Nanobody design against a putative DNA-binding transcriptional regulator

The target is a putative DNA-binding transcriptional regulator from Enterobacteriaceae, or possibly one domain of it: MGWQTRMLELRDKQLIGTNHYHQIRSTLFMMMEWDAEIRERIGVLNYIQQRTGISRSVIAEVLSALRKREYIQMNKGKLVSVTRLPDDY

The starting nanobody, numbered sequentially along its chain: EVQLQASGGGFVQPGGSLRLSCAASGADFDDWDGGWFRQAPGKEREFVSAIEGPRGPGHYYADSVKGRFTISRDNSKNTVYLQMNSLRAEDTATYYCAWLREYYDGDFELYWGQGTQVTVSS

Predicted complex (target, then binder):
């Protein structure tokens, strides 16, 4: 009982640690389903933090990398478009 | 100009402790977020810890360091600290500090310091 429970906890910790990008990616896709008027009013960094609980520094790092590679377009902190998001970061 | 100076790295045995510092200059950092990332040879840079500005609620930790590392800040010195206890070989990496500036319109910038090497070996 105890050792199986501990093994599941270790697996969950590993999976959670590798999933920050996938949570951010999923949230970006969800935001693209909004009307553009709403996207223009909502800060991407703040919304992703509220939805995921991931630190703002991690979100900013991911968003900066995606912008640099032109996978996303942002204007004044707002999400404009998502062209293609890689499966892995 | 915004400048970041990271320090406090070194060699330590497993189970040991180190304290990293990242001093920032060139702006008023009261509302900025501070953080630490690390990169081991051949690996991607990974998040370690972050602390939100004085009006924000959060201290954040990667799961691999929770309970062993503590982040703090001293706004009078524009400095963020990382206290690293119970160090393990897998903590060996170059540690980079970062400061996040957010603008009222929702834009942001992330500034990086130079790395400081932490080596945990028997």
């Amino acid at each position: 009982m105890g050792w199986q429970t501990r093994m599941l906890e270790l697996r969950d910790k590993q999976l959670i640690g590798t999933n920050h990008y996938h949570q951010i990616r999923s949230t970006l896709f969800m935001m693209m389903e909004w009307d553009a008027e709403i996207r223009e009013r909502i800060g991407v960094l703040n919304y992703i933090q509220q939805r995921t609980g991931i630190s703002r520094s991690v979100i900013a790092e991911v968003l900066s990398a995606l912008r640099k590679r032109e996978y996303i377009q942002m204007n004044k902190g707002k999400l404009v478009s998502v062209t293609r998001l890689p499966d892995d970061y | 100009e915004v400048q970041l100076q990271a320090s406090g790295g070194g060699f330590v045995q497993p189970g040991g402790s180190l304290r990293l510092s990242c001093a920032a200059s060139g702006a008023d950092f009261d509302d900025w977020d501070g953080g630490w990332f690390r990169q081991a040879p051949g690996k991607e840079r990974e998040f370690v810890s972050a602390i939100e500005g004085p009006r924000g609620p959060g201290h954040y930790y990667a799961d691999s360091v929770k309970g062993r590392f503590t982040i703090s800040r001293d706004n009078s010195k524009n400095t963020v600290y990382l206290q690293m206890n119970s160090l393990r070989a897998e903590d060996t990496a170059t540690y980079y500090c970062a400061w996040l500036r957010e603008y009222y319109d929702g834009d942001f910038e992330l500034y990086w310091g130079q790395g400081t090497q932490v080596t945990v070996s028997s």

Nothing here is measured in a lab; every structure and every effect is a computational prediction.

Step 1 puts tyrosine in place of Glu52 in CDR2 and phenylalanine in place of Asp107 in CDR3. Glu52 hydrogen-bonds to target Gln49 and forms a salt bridge with Arg56, while Asp107 rests against target Lys76. The pair is predicted to impair binding severely, and the starting design remains the parent. The variant has no reliable placement on the target. Trading acids for bulky rings beside positive residues may be the cause.

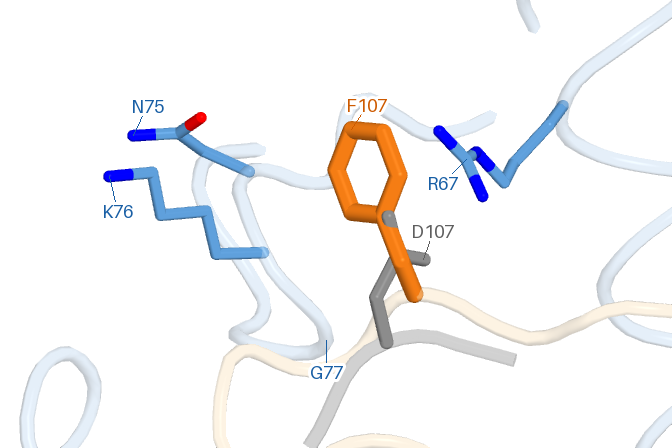
Phenylalanine in place of Asp107, overlaid on the parent's pose near target Arg67, Lys76 and Gly77, with the old side chain gray, the new one orange and target residues blue. Here and below, any dashes link polar atoms that lie close in one sampled model; the text counts only contacts that most of the models share.

Step 2 puts asparagine in place of Asp31, a CDR1 residue with no consistent target contact. The variant's predicted grip is tighter than before, and it becomes the parent. Asn31 also stays clear of the target, so direct contacts do not explain the gain.

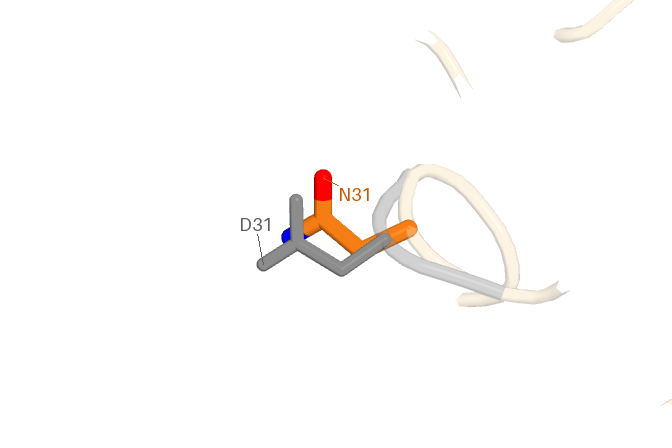
Asparagine in place of Asp31, with no target residue near enough to draw.

Step 3 changes CDR3, with phenylalanine in place of Gly106, serine in place of Asp107 and tryptophan in place of Phe108. Gly106 skims target residues 76 to 78, and Asp107 meets Lys76 and hydrogen-bonds to the Gly77 backbone. Phe108 lies against a hydrophobic patch of target Leu45, Ala60, Leu63 and Met74. Following these changes, the modelled complex is much less stable, so none is kept. Its geometry is uncertain, perhaps because the enlarged side chains crowd the loop.

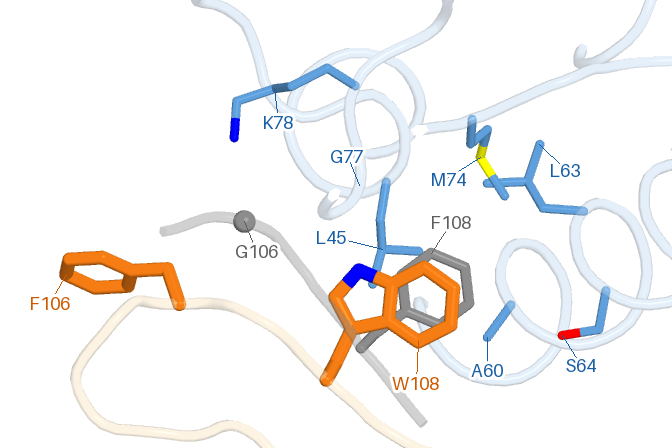
Tryptophan in place of Phe108 and phenylalanine in place of Gly106, overlaid on the parent's pose near target Leu45, Leu63, Met74 and Lys78.

Step 4 pairs proline in place of Glu102, the CDR3 salt-bridge partner of target Arg56, with tryptophan in place of Phe108 on the hydrophobic patch. The pair is expected to weaken binding sharply and is dropped. Trp108 keeps the patch, reaches target Arg67 and hydrogen-bonds to Ser64, but Pro102 only grazes Arg56. Elsewhere, binder Leu100 loses target Ala60, while binder Glu52 and Asp107 gain polar links to Gln49 and Arg67. The added contacts may come at the price of a distorted CDR3.

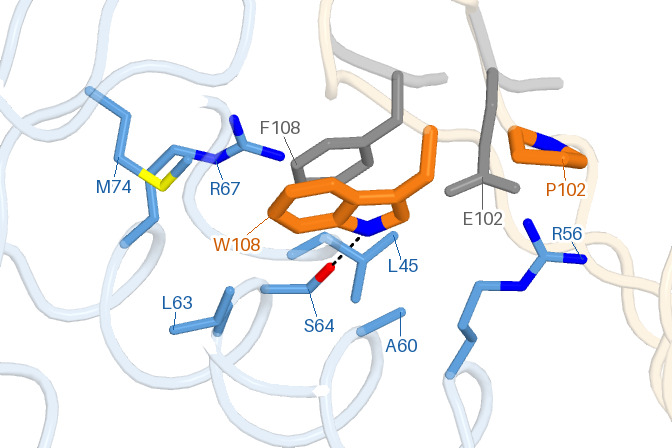
Tryptophan in place of Phe108 and proline in place of Glu102, with target Leu45, Arg56, Ser64 and Arg67.

Step 5 puts aspartate in place of Leu110, a CDR3 residue lying on helical Ala60 and Glu61 of the target. The computed grip is far looser than before, and the leucine stays. No dependable binding mode emerges. Aspartate probably removes nonpolar cover from the helix while bringing a like charge close to Glu61.

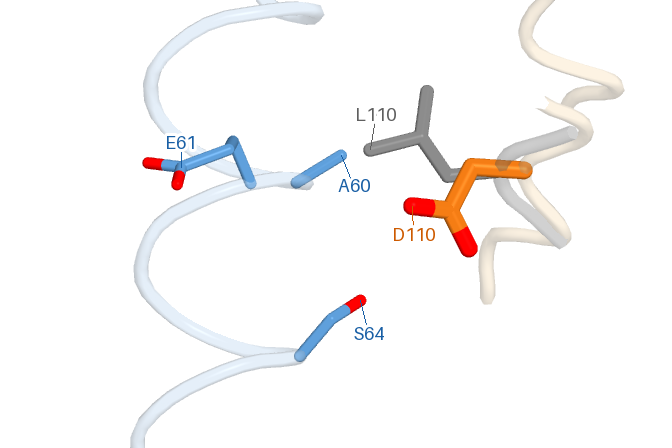
Aspartate in place of Leu110, overlaid on the parent's pose beside target Ala60, Glu61 and Ser64.

Step 6 combines glutamine in place of Glu52, tryptophan in place of Glu102 and arginine in place of Leu110. In this parent, Glu52 only brushes target Arg56, Glu102 forms a salt bridge with it, and Leu110 covers Ala60 and Glu61. Following the changes, the predicted complex is much less stable, and the parent stands. The variant cannot be placed with confidence. Arginine might seem a natural partner for Glu61, but it costs a hydrophobic side chain, and its effect cannot be separated from the others.

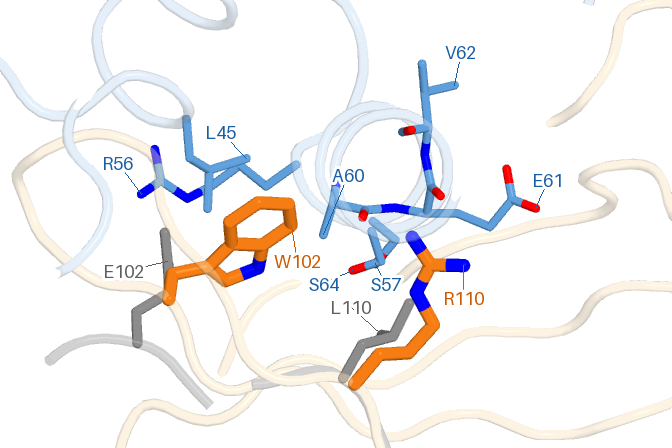
Tryptophan in place of Glu102 and arginine in place of Leu110, overlaid on the parent's pose near target Leu45, Arg56 and Glu61.

Step 7 puts valine in place of Leu100, glutamine in place of Asp105 and serine in place of Asp107. Leu100 contacts target Leu45, Arg56 and Ala60, Asp105 makes a backbone hydrogen bond to Lys78, and Asp107 engages Lys76 and Gly77. The set is predicted to impair binding greatly and is discarded. The binding mode is unresolved. Valine may be too short, or the lysine-bearing stretch of the target may favor the acids.

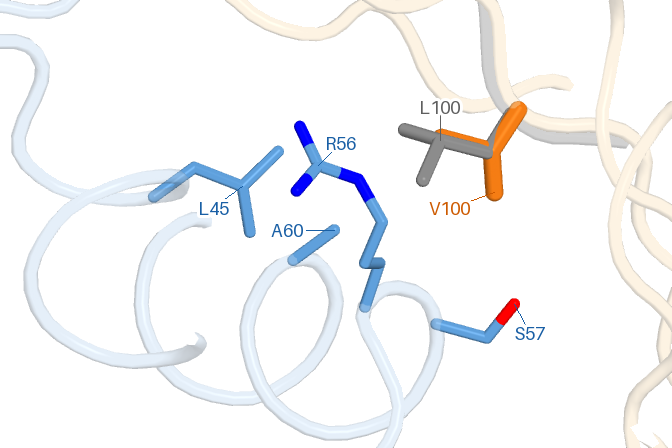
Valine in place of Leu100, overlaid on the parent's pose near target Leu45, Arg56 and Ala60.

Step 8 puts serine in place of Asp33 in CDR1, leucine in place of Ala50 in CDR2 and arginine in place of Glu102. Asp33 lightly contacts target Arg56 and Ser57, Ala50 grazes Ser57, and Glu102 pairs with Arg56. The modelled grip is much looser, so nothing carries forward. No trustworthy arrangement results. Removing acids and adding a positive charge beside Arg56 could be repulsive, and leucine may lack room.

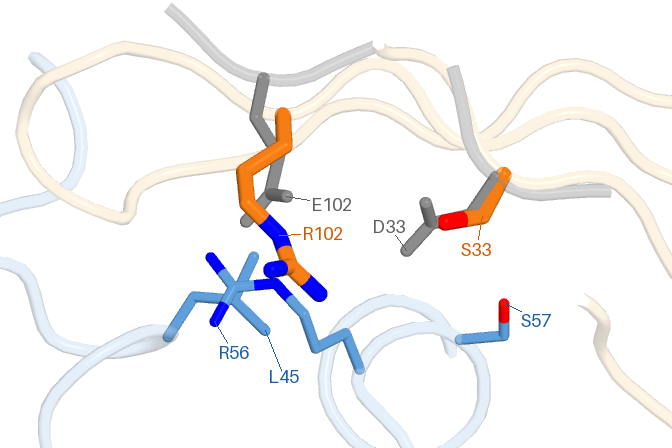
Arginine in place of Glu102 and serine in place of Asp33, overlaid on the parent's pose near target Arg56 and Ser57.

Step 9 tests leucine in place of Phe108, the ring on target Leu45, Ala60, Leu63 and Met74. Following this change, the computed complex is far less stable, and phenylalanine is retained. The nanobody no longer has a well-defined position. Since leucine is also hydrophobic, the patch seems to need the ring's particular size and flat shape.

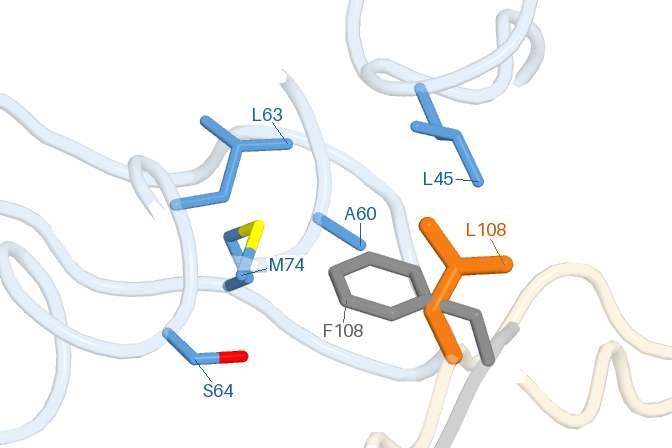
Leucine in place of Phe108, overlaid on the parent's pose among target Leu45, Ala60, Leu63 and Met74.

Step 10 puts alanine in place of Pro54, arginine in place of Gly58 and isoleucine in place of Glu102. The first two sit in CDR2 without lasting target contact, while Glu102 holds its salt bridge to target Arg56. The set is worth a look, because it is predicted to improve binding, and it becomes the parent. Ile102 leans against Arg56, binder Glu52 gains a hydrogen bond to target Gln49, and Ala54 and Arg58 remain off the interface. Nonpolar contact along the arginine side chain may replace the salt bridge, though no single change can be credited.

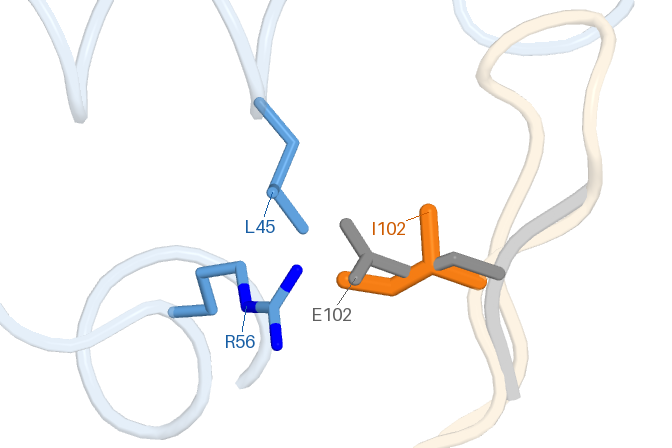
Isoleucine in place of Glu102, with target Leu45 and Arg56.

Step 11 puts arginine in place of Ala50, which sits just within reach of target Ser55 and Ser57. The expected grip is far looser than before, and alanine stays. The variant finds no convincing fit. A long, positive side chain probably has too little space here, close to target Arg56.

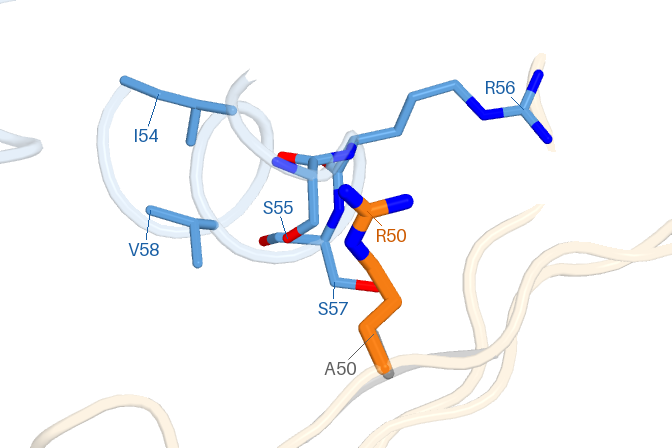
Arginine in place of Ala50, overlaid on the parent's pose near target Ser55, Arg56 and Ser57.

Step 12 changes CDR1, with alanine in place of Gly34, which skims target Ser57, and serine in place of Gly35, which has no regular contact. Following these changes, the predicted complex is more stable, and both enter the parent. The new residues meet Ser57 only lightly, while binder Phe37 loses its contact with Ser57 and Glu52 its bond to target Gln49. Contacts do not account for the gain; replacing flexible glycines may steady the backbone.

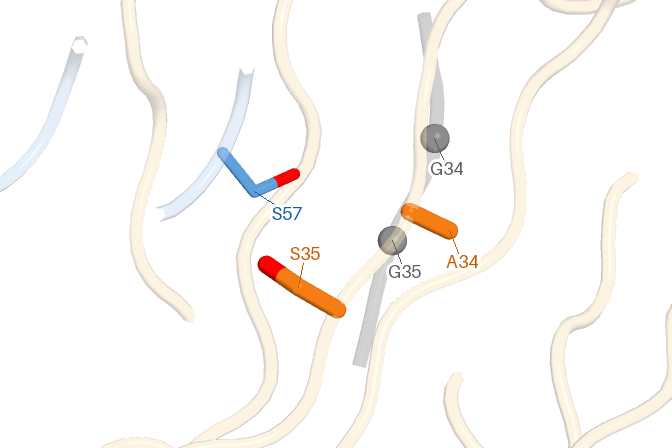
Alanine in place of Gly34 and serine in place of Gly35, beside target Ser57.

Step 13 puts methionine in place of Ile102, which leans on target Arg56, and glutamate in place of Asp107, which engages Lys76 and Gly77. The pair leaves predicted binding about where it was, so the parent is unchanged. Met102 reaches target Leu45 as well as Arg56, and Glu107 keeps Lys76 but loses the hydrogen bond to Gly77. Both changes may be tolerated, or a gain may offset a loss.

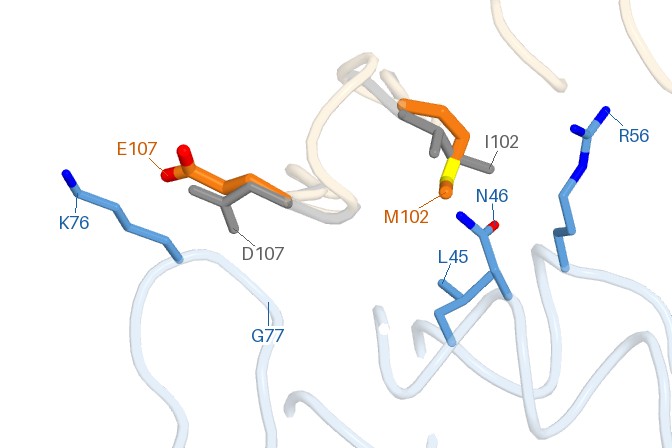
Methionine in place of Ile102 and glutamate in place of Asp107, with target Leu45, Arg56, Lys76 and Gly77.

Step 14 tests tyrosine in place of Glu52 alone, where the glutamate now only brushes target Gln49 and Arg56. The modelled grip is much looser, and glutamate stays. Tyr52 lies against Arg56 and binder Phe37 regains target Ser57, so lost contacts are not the explanation. The acid may help through longer-range attraction to Arg56, or the ring may fit poorly.

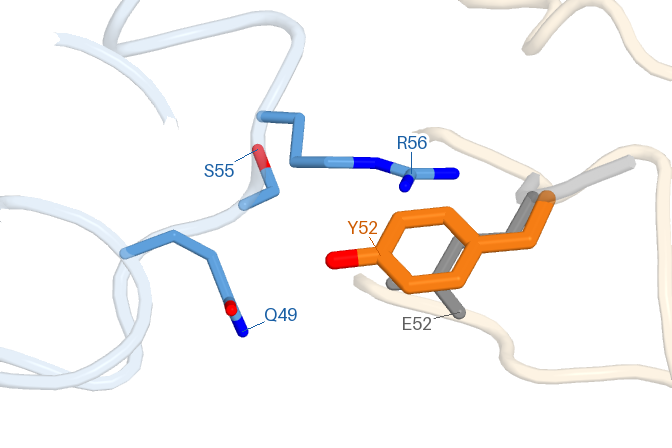
Tyrosine in place of Glu52, with target Gln49, Ser55 and Arg56.

Step 15 combines glutamine in place of Ser35, aspartate in place of Glu52 and phenylalanine in place of Leu110. Ser35 grazes target Ser57, Glu52 grazes Gln49 and Arg56, and Leu110 covers Ala60 and Glu61. Following these changes, the computed complex is far less stable, and all are dropped. Gln35 hydrogen-bonds to Ser57, Asp52 stays marginally near Arg56, and Phe110 keeps the leucine's partners. However, binder Arg45 and Trp112 lose close packing with target Glu61, and Phe108 loses Met74. The larger side chains may prop the surfaces apart.

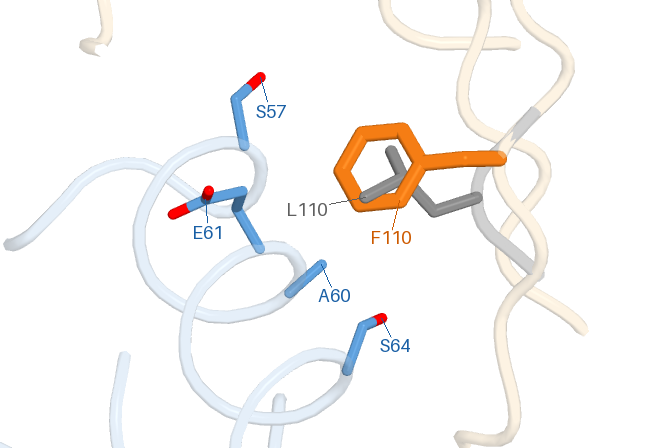
Phenylalanine in place of Leu110, with target Ser57, Ala60, Glu61 and Ser64.

Step 16 puts serine in place of Ala50, at the edge of contact with target Ser55 and Ser57. The change is not expected to move binding appreciably, and the parent keeps alanine. Ser50 hydrogen-bonds to Ser55, and binder Glu52 regains its salt bridge with target Arg56. A small residue seems to fit, but the new polar bonds may only repay the cost of displacing water.

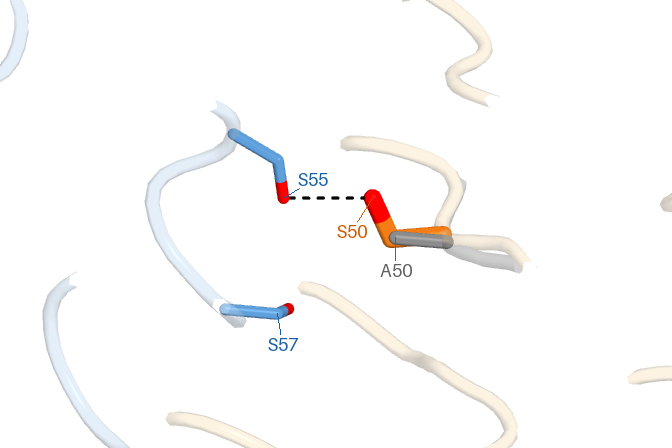
Serine in place of Ala50, beside target Ser55 and Ser57.

Step 17 puts isoleucine in place of Ala34 and glycine in place of Ser35, both in slight contact with target Ser57. The predicted grip is far looser, so neither is adopted. The light contacts persist and offer no explanation. Branched isoleucine may strain CDR1, or glycine may loosen it again.

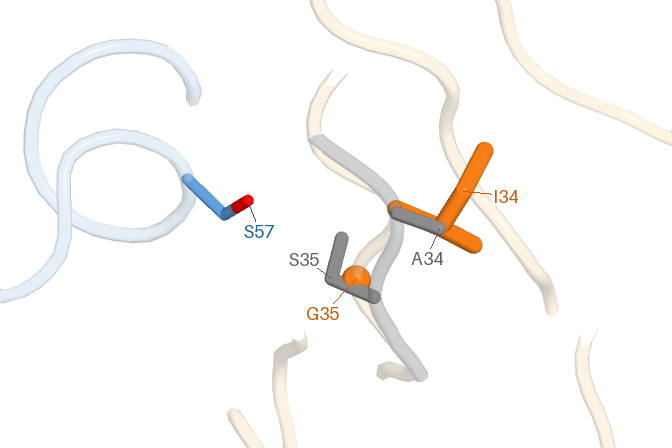
Isoleucine in place of Ala34 and glycine in place of Ser35, beside target Ser57.

Step 18 puts valine in place of Asp33, leucine in place of Ala50 and methionine in place of Phe108. Asp33 now forms a salt bridge with target Arg56, Ala50 skims Ser55 and Ser57, and Phe108 covers the hydrophobic patch. Following these changes, the modelled complex is much less stable, and the parent stands. The binding geometry is unreliable. The lost charge, the added bulk and the missing ring are each plausible causes.

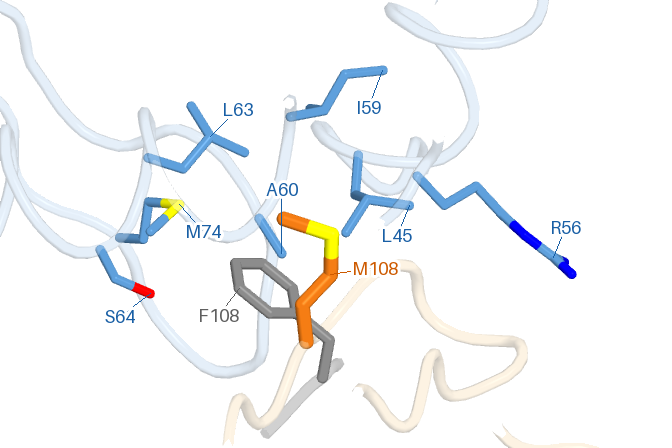
Methionine in place of Phe108, overlaid on the parent's pose near target Leu45, Ala60, Leu63 and Met74.

Step 19 puts proline in place of both Glu52, loosely near target Gln49 and Arg56, and Leu100, which rests on Arg56 and Ala60. The pair is predicted to impair binding heavily and is not kept. No credible placement results. Proline restricts the backbone and removes its amide hydrogen, which could reshape either CDR.

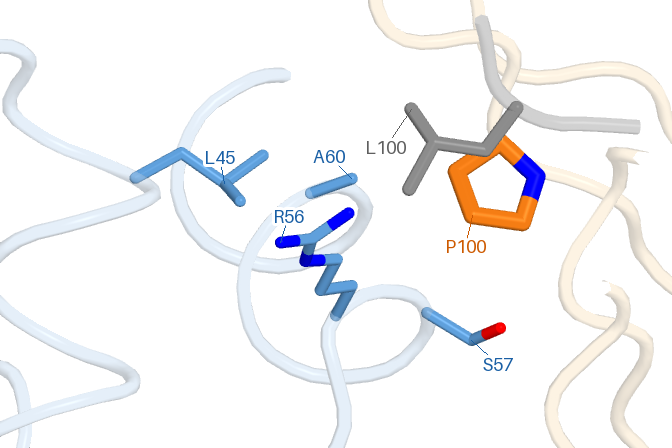
Proline in place of Leu100, with target Leu45, Arg56, Ser57 and Ala60.

The best design is the parent from step 12, carrying Asn31, Ala34, Ser35, Ala54, Arg58 and Ile102. It is predicted to bind far better than the start, with a confidently modelled interface.

Its sequence: EVQLQASGGGFVQPGGSLRLSCAASGADFDNWDASWFRQAPGKEREFVSAIEGARGPRHYYADSVKGRFTISRDNSKNTVYLQMNSLRAEDTATYYCAWLRIYYDGDFELYWGQGTQVTVSS

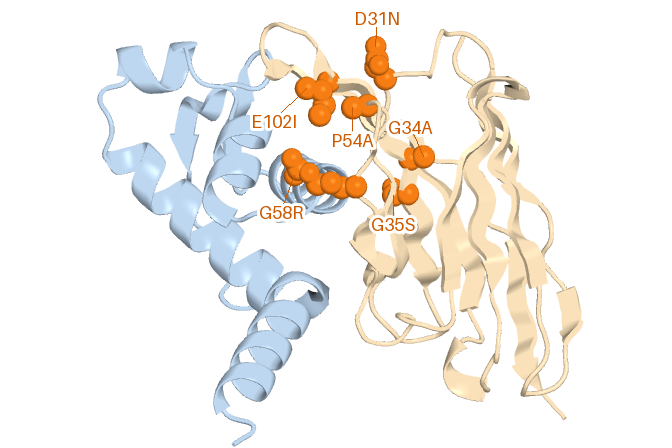
The whole final complex, with the target pale blue, the binder pale orange and side chains that differ from the start as orange spheres.

For this target, the predictions favor a hydrophobic CDR3 with polar partners around it. Binder Phe108 covers target Leu45, Ala60, Leu63 and Met74, with Leu100 on Arg56 and Ala60, and Leu110 on Ala60 and Glu61. Target Arg56 takes a salt bridge from binder Asp33 and a nonpolar neighbor, isoleucine or methionine, at 102. Binder Asp105 and Asp107 hold target residues 76 to 78. In the unvaried framework, Arg45 pairs with target Glu61, Phe37 and Trp112 flank it, Phe47 meets target Val58, and Tyr60 meets Ser55.

The predictions also favor small residues at binder 34, 35 and 50, glutamate at 52 and asparagine at 31. The clearest things to avoid, each tested alone, are leucine at 108, aspartate at 110, arginine at 50 and tyrosine at 52. Proline at 52, 100 or 102 is suspect, though tested only in combinations. Extra contacts alone do not ensure better predicted binding, and the gains here come with small or peripheral changes that leave Leu100, Phe108 and Leu110 intact.